# Editing a nanobody against a DUF3253 protein

The target is a DUF3253 domain-containing protein from Algoriphagus, possibly just one domain of it.

Target sequence: MDILETAILEMCRKYQAKSFPPSEVVQSMYPVDWKYFTEEVNQKAWELYQKGVVCLTQDGKAVDKNHFPKAEFLIYKPKDSKK

Starting nanobody: QVQLVESGGGLVQPGGSLRLSCAASGSKSRDYNRGWYRQAPGKQRELVAHIIDTRGTVYADSVKGRFTISRDNAKNTVYLQMNSLKPEDTAVYYCNEKWIKIRPTGGILINLYVSWGQGTQVTVSS

Predicted complex (target, then binder):
């Protein structure tokens, strides 16, 4: 498991299905230089979205899985649907 | 628990090239999250270049197009190819490695740890 995937998934656990921006992940890992790393975190979140591991939204709507988003998006992981 | 050893620094004329190496020993099996930073006298340490996981790379704006970070997984080594060197590139260059420790109880806290090498001097003499 790579470090970016680990960080995204642990942030998902922290937020318990609430949404968060990629910047919260990258700032926790690279507090001084985080702006240089934001695109790499965006690409990893996209990969996890393609695999069905996380969900991405823009303006409250699911991001189109066929088009990598050019604007900021939020990340969340739905709560386990099993009850 | 990771030891990082930088090498390849030296004195070079403006416009010249150097290749720095960062060899790791005791490294655990994980994607390389290693970077190069530099610190000139009287300045704060700054990012130069970073490898993130298996294919991500990041460069500071001041070195884009002149420096290239790369890796050799077989040697557990990361390189910094520095071309078109300028006097303002003069600094001690440090390699680091970042890694995450997850608490044994499956905790929700991310603990980012950083290991640093001891540095290698690069001097670009005008």
């Amino acid at each position: 498991m790579d470090i970016l995937e680990t960080a995204i998934l642990e942030m998902c656990r922290k937020y318990q299905a609430k949404s968060f921006p990629p910047s919260e992940v990258v700032q926790s890992m690279y507090p001084v230089d985080w702006k240089y790393f934001t695109e790499e975190v965006n690409q990893k979140a996209w990969e996890l979205y393609q695999k069905g591991v996380v969900c991405l939204t823009q303006d409250g709507k699911a991001v189109d899985k066929n088009h990598f988003p050019k604007a900021e998006f939020l990340i969340y992981k739905p709560k386990d649907s099993k009850k | 628990q990771v030891q990082l050893v930088e090498s390849g620094g030296g004195l070079v004329q403006p416009g010249g090239s150097l290749r720095l190496s960062c060899a790791a020993s005791g490294s655990k099996s994980r994607d390389y999250n290693r970077g190069w930073y530099r610190q000139a006298p009287g300045k704060q340490r700054e990012l130069v270049a970073h490898i993130i996981d298996t294919r991500g790379t990041v460069y500071a704006d001041s070195v884009k197009g002149r420096f290239t970070i790369s890796r050799d997984n077989a040697k557990n080594t990361v390189y910094l190819q520095m071309n078109s060197l300028k006097p303002e590139d003069t600094a001690v260059y440090y390699c680091n490695e970042k890694w995450i420790k997850i608490r044994p109880t499956g905790g929700i806290l991310i603990n980012l740890y950083v290991s640093w090498g001891q540095g290698t001097q690069v001097t670009v003499s005008s």

The site is largely helical. The nanobody's CDR2 loop and nearby framework meet target Leu4, Tyr36, Phe37 and Glu40, while CDR1 and CDR3 reach the stretch from Ile3 to Arg13, along with Met29 and Tyr30.

All structures and outcomes here are computed, and none has been measured. Numbering runs sequentially along each chain, without an antibody scheme. Edits are always in the binder, and each design is built from and compared with the best design so far.

## Design 1

Q: What happens with Asn33Trp in CDR1, plus Gly56His and Tyr59Leu in CDR2?

A: The edits are predicted to impair binding and are dropped. Asn33 touches target Ile3 and hydrogen-bonds to Tyr30, while Gly56 and Tyr59 only graze target Glu40 and Tyr36. Tryptophan may be too bulky to replace that small amide, but the variant cannot be placed reliably, so its contacts are unknown.

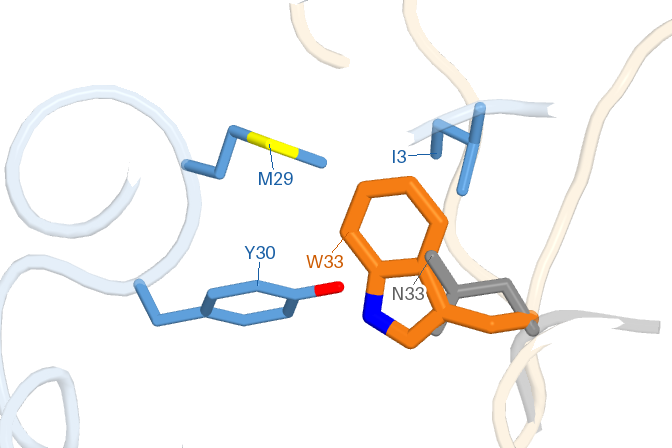
Asn33Trp laid onto the earlier pose near target Ile3, Met29 and Tyr30, with the old side chain gray, the new one orange and target residues blue. These views use one predicted model apiece and draw its polar contacts as dashes; the text follows the consensus of the predictions, so the two can differ.

## Design 2

Q: How do Asp53Tyr, Arg55Tyr and Gly56Asn, all in CDR2, fare together?

A: Predicted affinity decreases, and the starting design stays. The edits remove a like-charge pairing between Asp53 and target Asp2, but also the salt bridge from Arg55 to target Glu47. No dependable pose emerges to show which matters more.

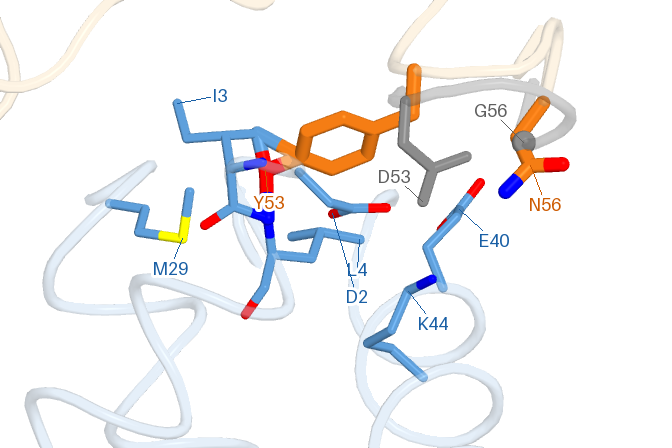
Asp53Tyr and Gly56Asn with target Asp2, Leu4, Glu40 and Lys44.

## Design 3

Q: What does Gly107Lys do in CDR3?

A: It is predicted to be damaging and is discarded. Gly107 has no lasting target contact and the variant's placement is uncertain, so contacts offer no explanation. The loop may need glycine's backbone freedom.

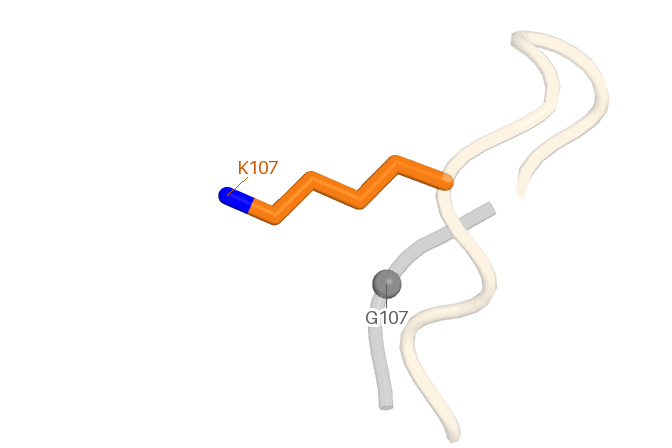
Gly107Lys laid onto the earlier pose, with no target residue close enough to draw.

## Design 4

Q: What about Asp31His in CDR1, Arg55Ile in CDR2 and Ile108Trp in CDR3?

A: The modelled interface deteriorates, so none is kept. Asp31 makes no regular contact, and Ile108 rests against target Arg13. Isoleucine at 55 cannot form the salt bridge to target Glu47, a possible cost, though the edits are not separated and the new pose is unresolved.

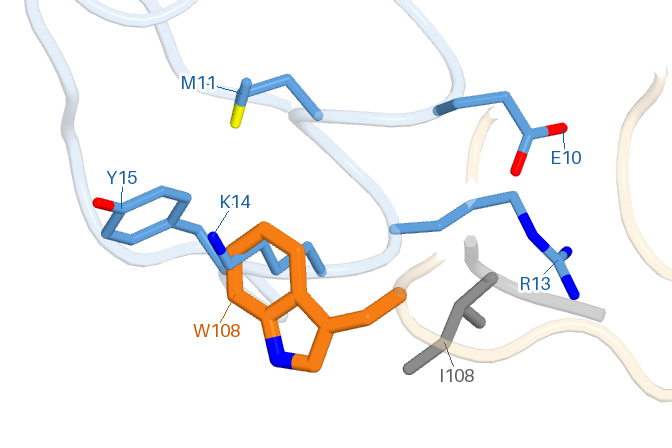
Ile108Trp laid onto the earlier pose near target Glu10, Arg13 and Lys14.

## Design 5

Q: What follows from His50Phe and Asp53Arg in CDR2, with Lys98Val in CDR3?

A: The combination is predicted to impair binding and is set aside. His50 lies against target Phe37, and Lys98 against Tyr30. Arginine at 53 could in principle attract target Asp2, but no trustworthy pose supports such a pairing.

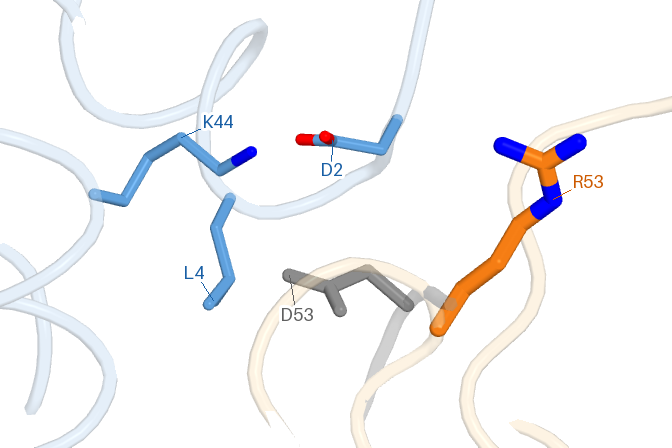
Asp53Arg laid onto the earlier pose near target Asp2, Leu4 and Lys44.

## Design 6

Q: How does the binder take Asn33Gly, Asp53Glu and Tyr59Asp?

A: Predicted affinity falls, and the edits are dropped. Glycine gives up the side chain that meets target Ile3 and Tyr30, glutamate keeps a negative charge near Asp2, and position 59 adds another acid. Any of these could contribute, and the binding geometry is left uncertain.

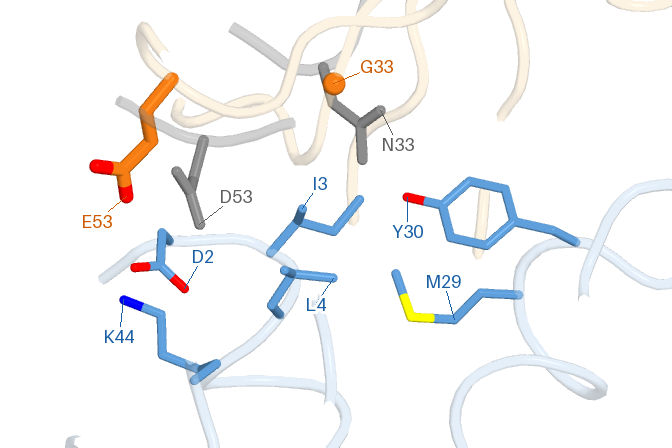
Asp53Glu and Asn33Gly laid onto the earlier pose near target Asp2, Ile3 and Tyr30.

## Design 7

Q: What comes of Val58Gly in CDR2, with Lys98Arg and Ile108Val in CDR3?

A: The set is predicted to be damaging and is not kept. Val58 sits against target Tyr36 and Phe37, and glycine has no side chain to cover those rings. The other edits, beside target Tyr30 and Arg13, are chemically milder, but without a credible pose none can be singled out.

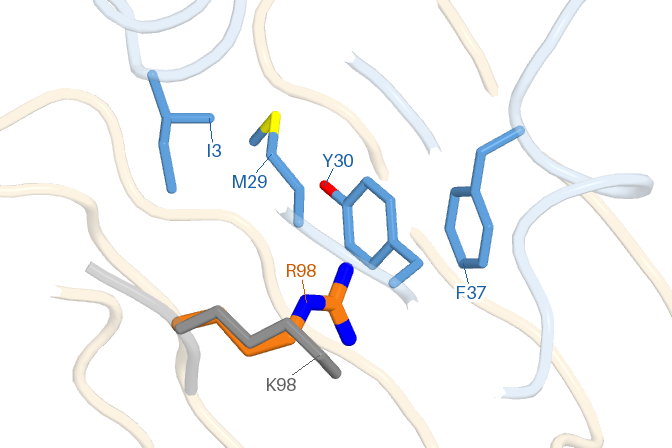
Lys98Arg laid onto the earlier pose near target Ile3, Met29 and Tyr30.

## Design 8

Q: What does Asp53Tyr do alone?

A: It is predicted to impair binding, leaving the starting design in place. Removing the acid beside target Asp2 should ease repulsion, so perhaps aspartate's size or hydrogen bonding matters more. The tyrosine variant has no reliable placement to confirm this.

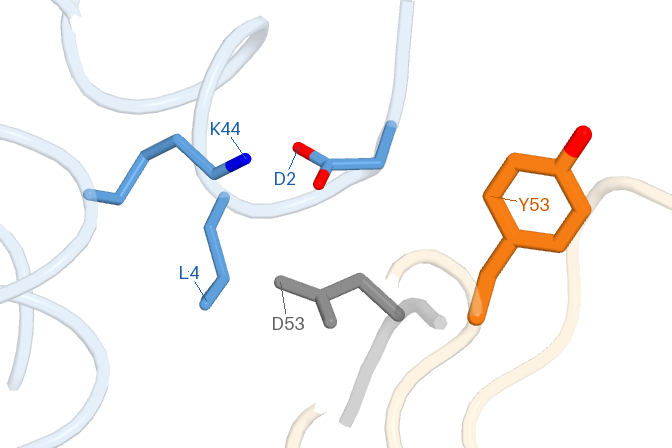
Asp53Tyr with target Asp2, Leu4 and Lys44.

## Design 9

Q: How does Thr57Asn in CDR2 fare?

A: Predicted affinity decreases, so threonine stays. It only brushes target Glu40, and the variant's pose is unclear, so contacts do not account for the loss.

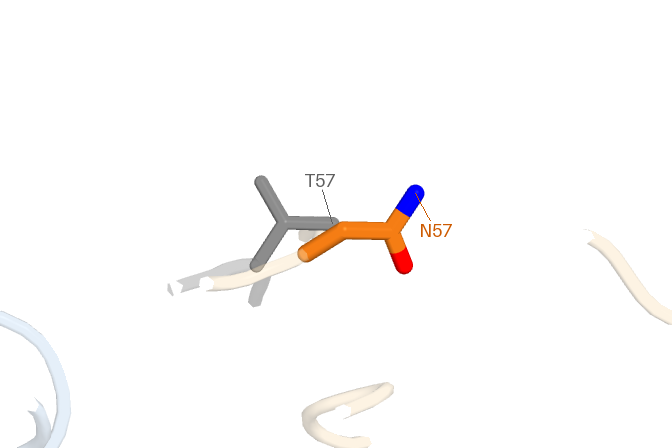
Thr57Asn, with no target residue close enough to draw.

## Design 10

Q: What about Gly56Tyr, one position earlier?

A: The modelled interface deteriorates, and the edit is discarded. Gly56 skims target Glu40. As with histidine and asparagine here, no convincing pose appears, perhaps because this turn accommodates side chains poorly.

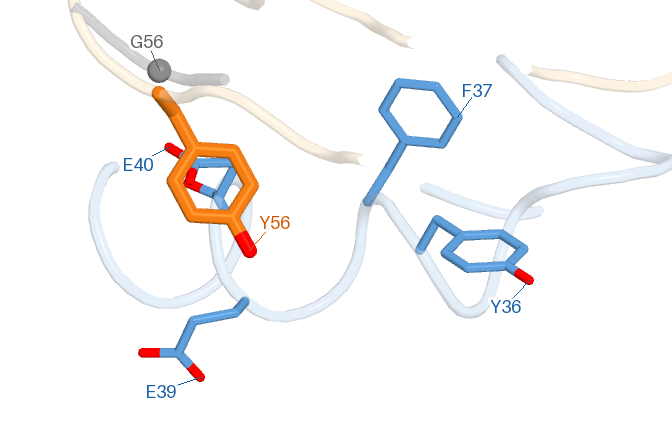
Gly56Tyr laid onto the earlier pose near target Tyr36, Phe37 and Glu40.

## Design 11

Q: What happens with Asp53Met?

A: Methionine is predicted to be damaging and is dropped. It removes the charge next to target Asp2 with a flexible side chain, yet the complex remains ill-defined. Every replacement tried here is larger than aspartate, suggesting that the spot suits a short polar group.

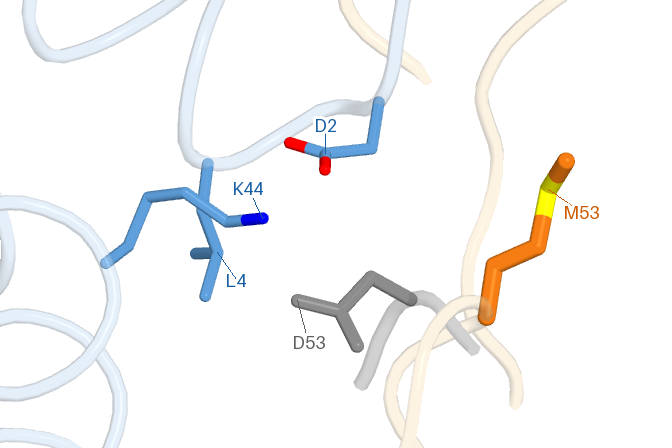
Asp53Met laid onto the earlier pose near target Asp2, Leu4 and Lys44.

## Design 12

Q: How do His50Ile and Val58Met in CDR2 combine with Ile100Asn in CDR3?

A: Together they are predicted to impair binding, and none is retained. His50 and Val58 both meet target Phe37, while Ile100 covers Ile3, Thr6 and Ala7. A polar amide may suit that mostly nonpolar patch poorly, though the new contacts cannot be established.

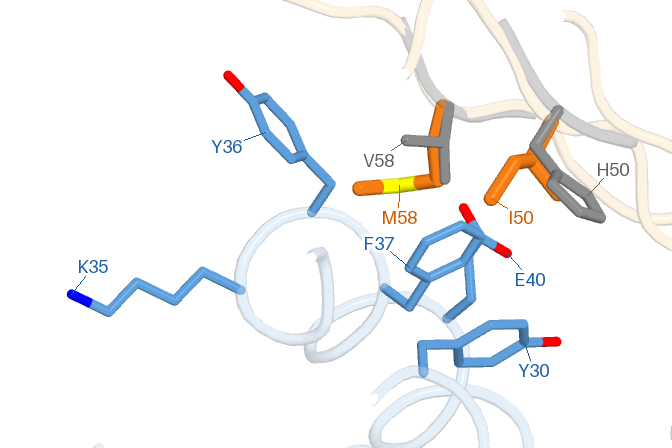
Val58Met and His50Ile laid onto the earlier pose near target Tyr36, Phe37 and Glu40.

## Design 13

Q: What is the effect of Val58Phe in CDR2, with Ile100Phe and Ile102Val in CDR3?

A: Predicted affinity drops, and the starting design remains. The edits enlarge the side chains facing target Tyr36, Phe37 and Ile3, and shorten the one touching Thr6. All stay hydrophobic, so shape may be the issue, but the pose is too uncertain to tell.

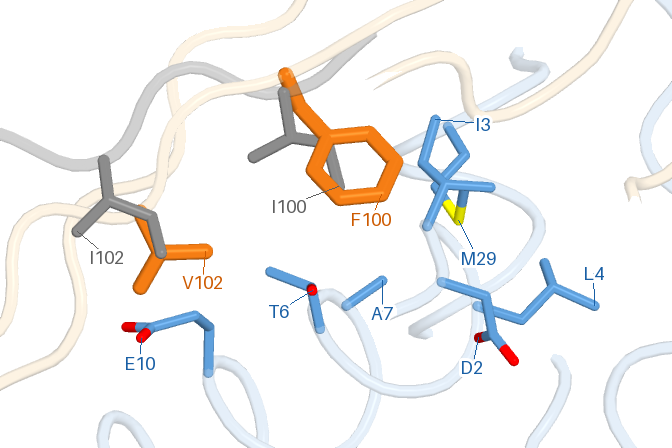
Ile100Phe and Ile102Val laid onto the earlier pose near target Ile3, Thr6 and Ala7.

## Design 14

Q: What does Val58Phe do by itself?

A: It is predicted to be damaging and is discarded, again without a dependable pose. Valine's compact fit against target Tyr36 and Phe37 may be hard to reproduce with a ring. This edit could be enough to explain the previous result.

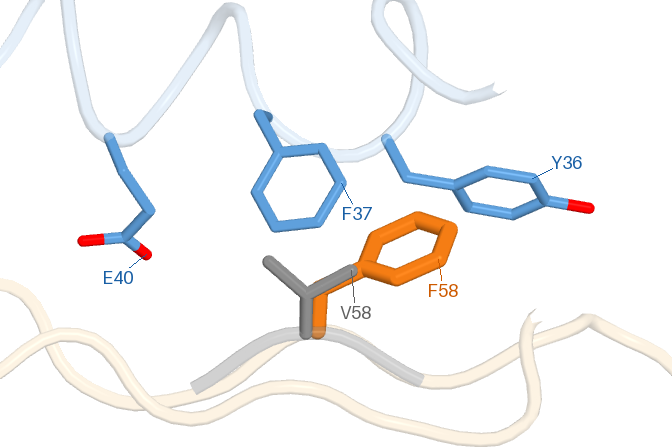
Val58Phe laid onto the earlier pose near target Tyr36, Phe37 and Glu40.

## Design 15

Q: How does Lys98Leu fare in CDR3?

A: It is predicted to be tolerated, with about the same result, and is not adopted. Lys98 leans on target Tyr30, and leucine might substitute for its hydrocarbon stem. That is tentative, since the variant cannot be positioned with confidence.

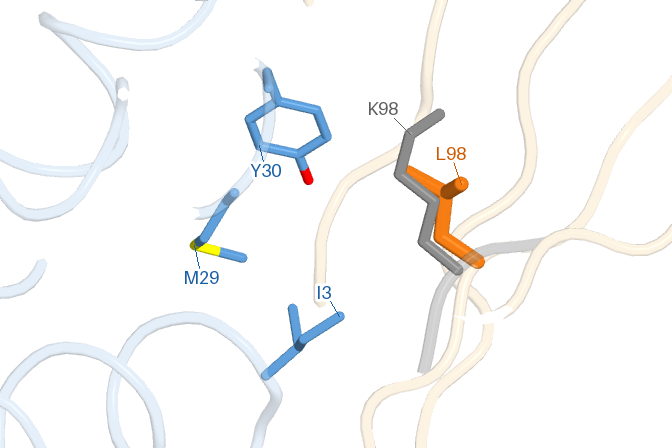
Lys98Leu with target Ile3, Met29 and Tyr30.

## Design 16

Q: What follows from Ile100Phe, Ile110Val and Asn111Ala, all in CDR3?

A: The modelled interface improves greatly, and this becomes the best design so far, with all three edits carried forward. Phe100 keeps target Ile3 and trades Thr6 and Ala7 for Met29. Position 110 moves from Ala7 and Glu10 to Met29 too, while 111 has no lasting contact before or after.

Elsewhere, binder Asp53 now touches target Ile3 and hydrogen-bonds to the backbone of Ile3 and Leu4. Backbone NH groups at the start of a helix are natural partners for aspartate. Binder Asn33 loses target Ile3, and framework Leu47 loses Phe37. The gain plausibly reflects a reseated binder with nonpolar groups around Met29, but no single edit can be credited.

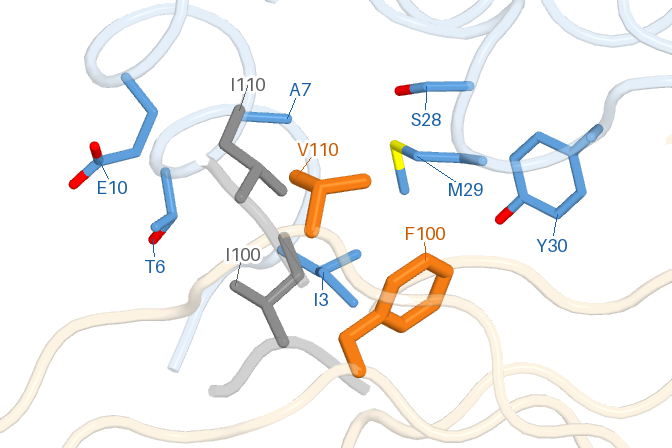
Ile100Phe and Ile110Val with target Ile3, Ala7, Glu10 and Met29.

## Design 17

Q: What about Ile52Val and Tyr59Arg in CDR2, with Gly107Gln in CDR3?

A: Predicted affinity decreases sharply, so design 16 stays. Ile52 touches target Leu4, Tyr30, Phe37 and Glu40, and the shorter valine loses Tyr30. Position 59 still just grazes target Tyr36, and 107 loses its faint contact with Thr6.

Binder Tyr37 gains a hydrogen bond to target Asp33 and Ile108 gains Glu10 and Met11, while binder Ala60 leaves Tyr36. Looser packing at 52 or the loss of glycine's flexibility could be responsible.

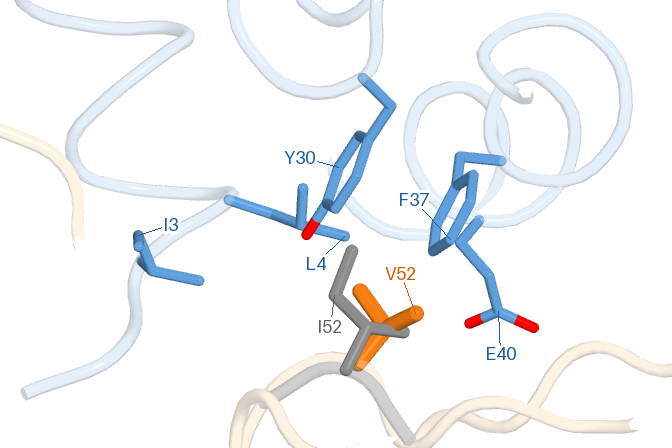
Ile52Val with target Leu4, Tyr30, Phe37 and Glu40.

## Design 18

Q: What does Ile108Arg do in CDR3?

A: It is predicted to improve binding and is kept. In design 16, Ile108 lies against target Ile3 and Thr6. Arginine instead reaches Met11, Glu24 and Ser28, forming a salt bridge with Glu24. Binder Leu109 also gains target Glu10, while Ala60 loses Tyr36. Arginine's long stem and charged tip, which the earlier tryptophan and valine lack, probably outweigh repulsion from nearby target Lys14.

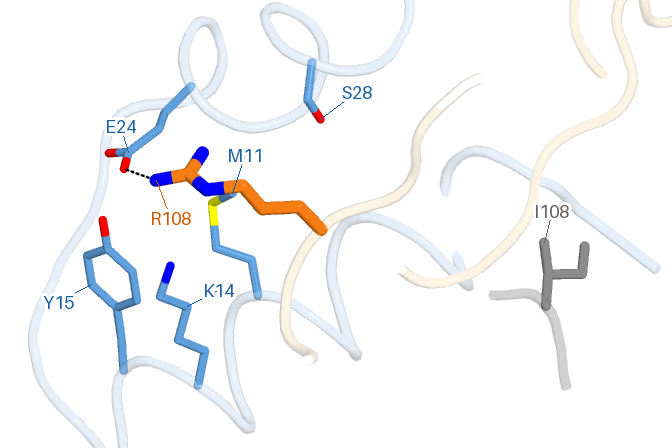
Ile108Arg with target Met11, Lys14, Glu24 and Ser28, the old binder laid onto the new pose.

## The resulting nanobody

Design 18 is the best overall, carrying Ile100Phe, Ile108Arg, Ile110Val and Asn111Ala. It is predicted to bind far better than the start, with moderate confidence in the modelled interface.

Final sequence: QVQLVESGGGLVQPGGSLRLSCAASGSKSRDYNRGWYRQAPGKQRELVAHIIDTRGTVYADSVKGRFTISRDNAKNTVYLQMNSLKPEDTAVYYCNEKWFKIRPTGGRLVALYVSWGQGTQVTVSS

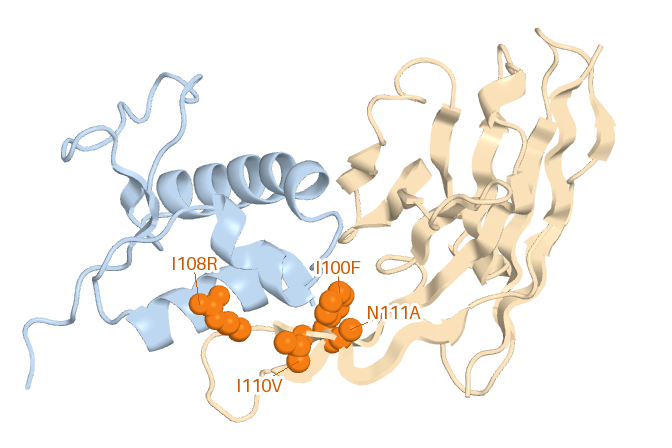
The final complex, with the target pale blue, the binder pale orange and side chains that differ from the start as orange spheres.

## What this target wants

The predictions favor nonpolar cover for the target's hydrophobic surface. Binder Leu47, His50, Ile52 and Val58 gather around target Phe37, with Leu47 and Val58 also meeting Tyr36. Binder Phe100 covers target Ile3, Met29 and Tyr30, Lys98 adjoins Tyr30, and Leu109 spans Ile3, Ala7, Glu10 and Met29.

They also favor precisely placed polar groups: a short acid at binder 53 for the backbone of target Ile3 and Leu4, despite neighboring Asp2, and a long basic side chain at 108 for target Glu24. Binder Gly107 adds a backbone hydrogen bond with target Met11.

The predictions disfavor larger residues at 53, a ring at 58, asparagine at 57 and replacing the glycines at 56 and 107. Most of those variants lack a reliable pose, so the reasons remain inferences.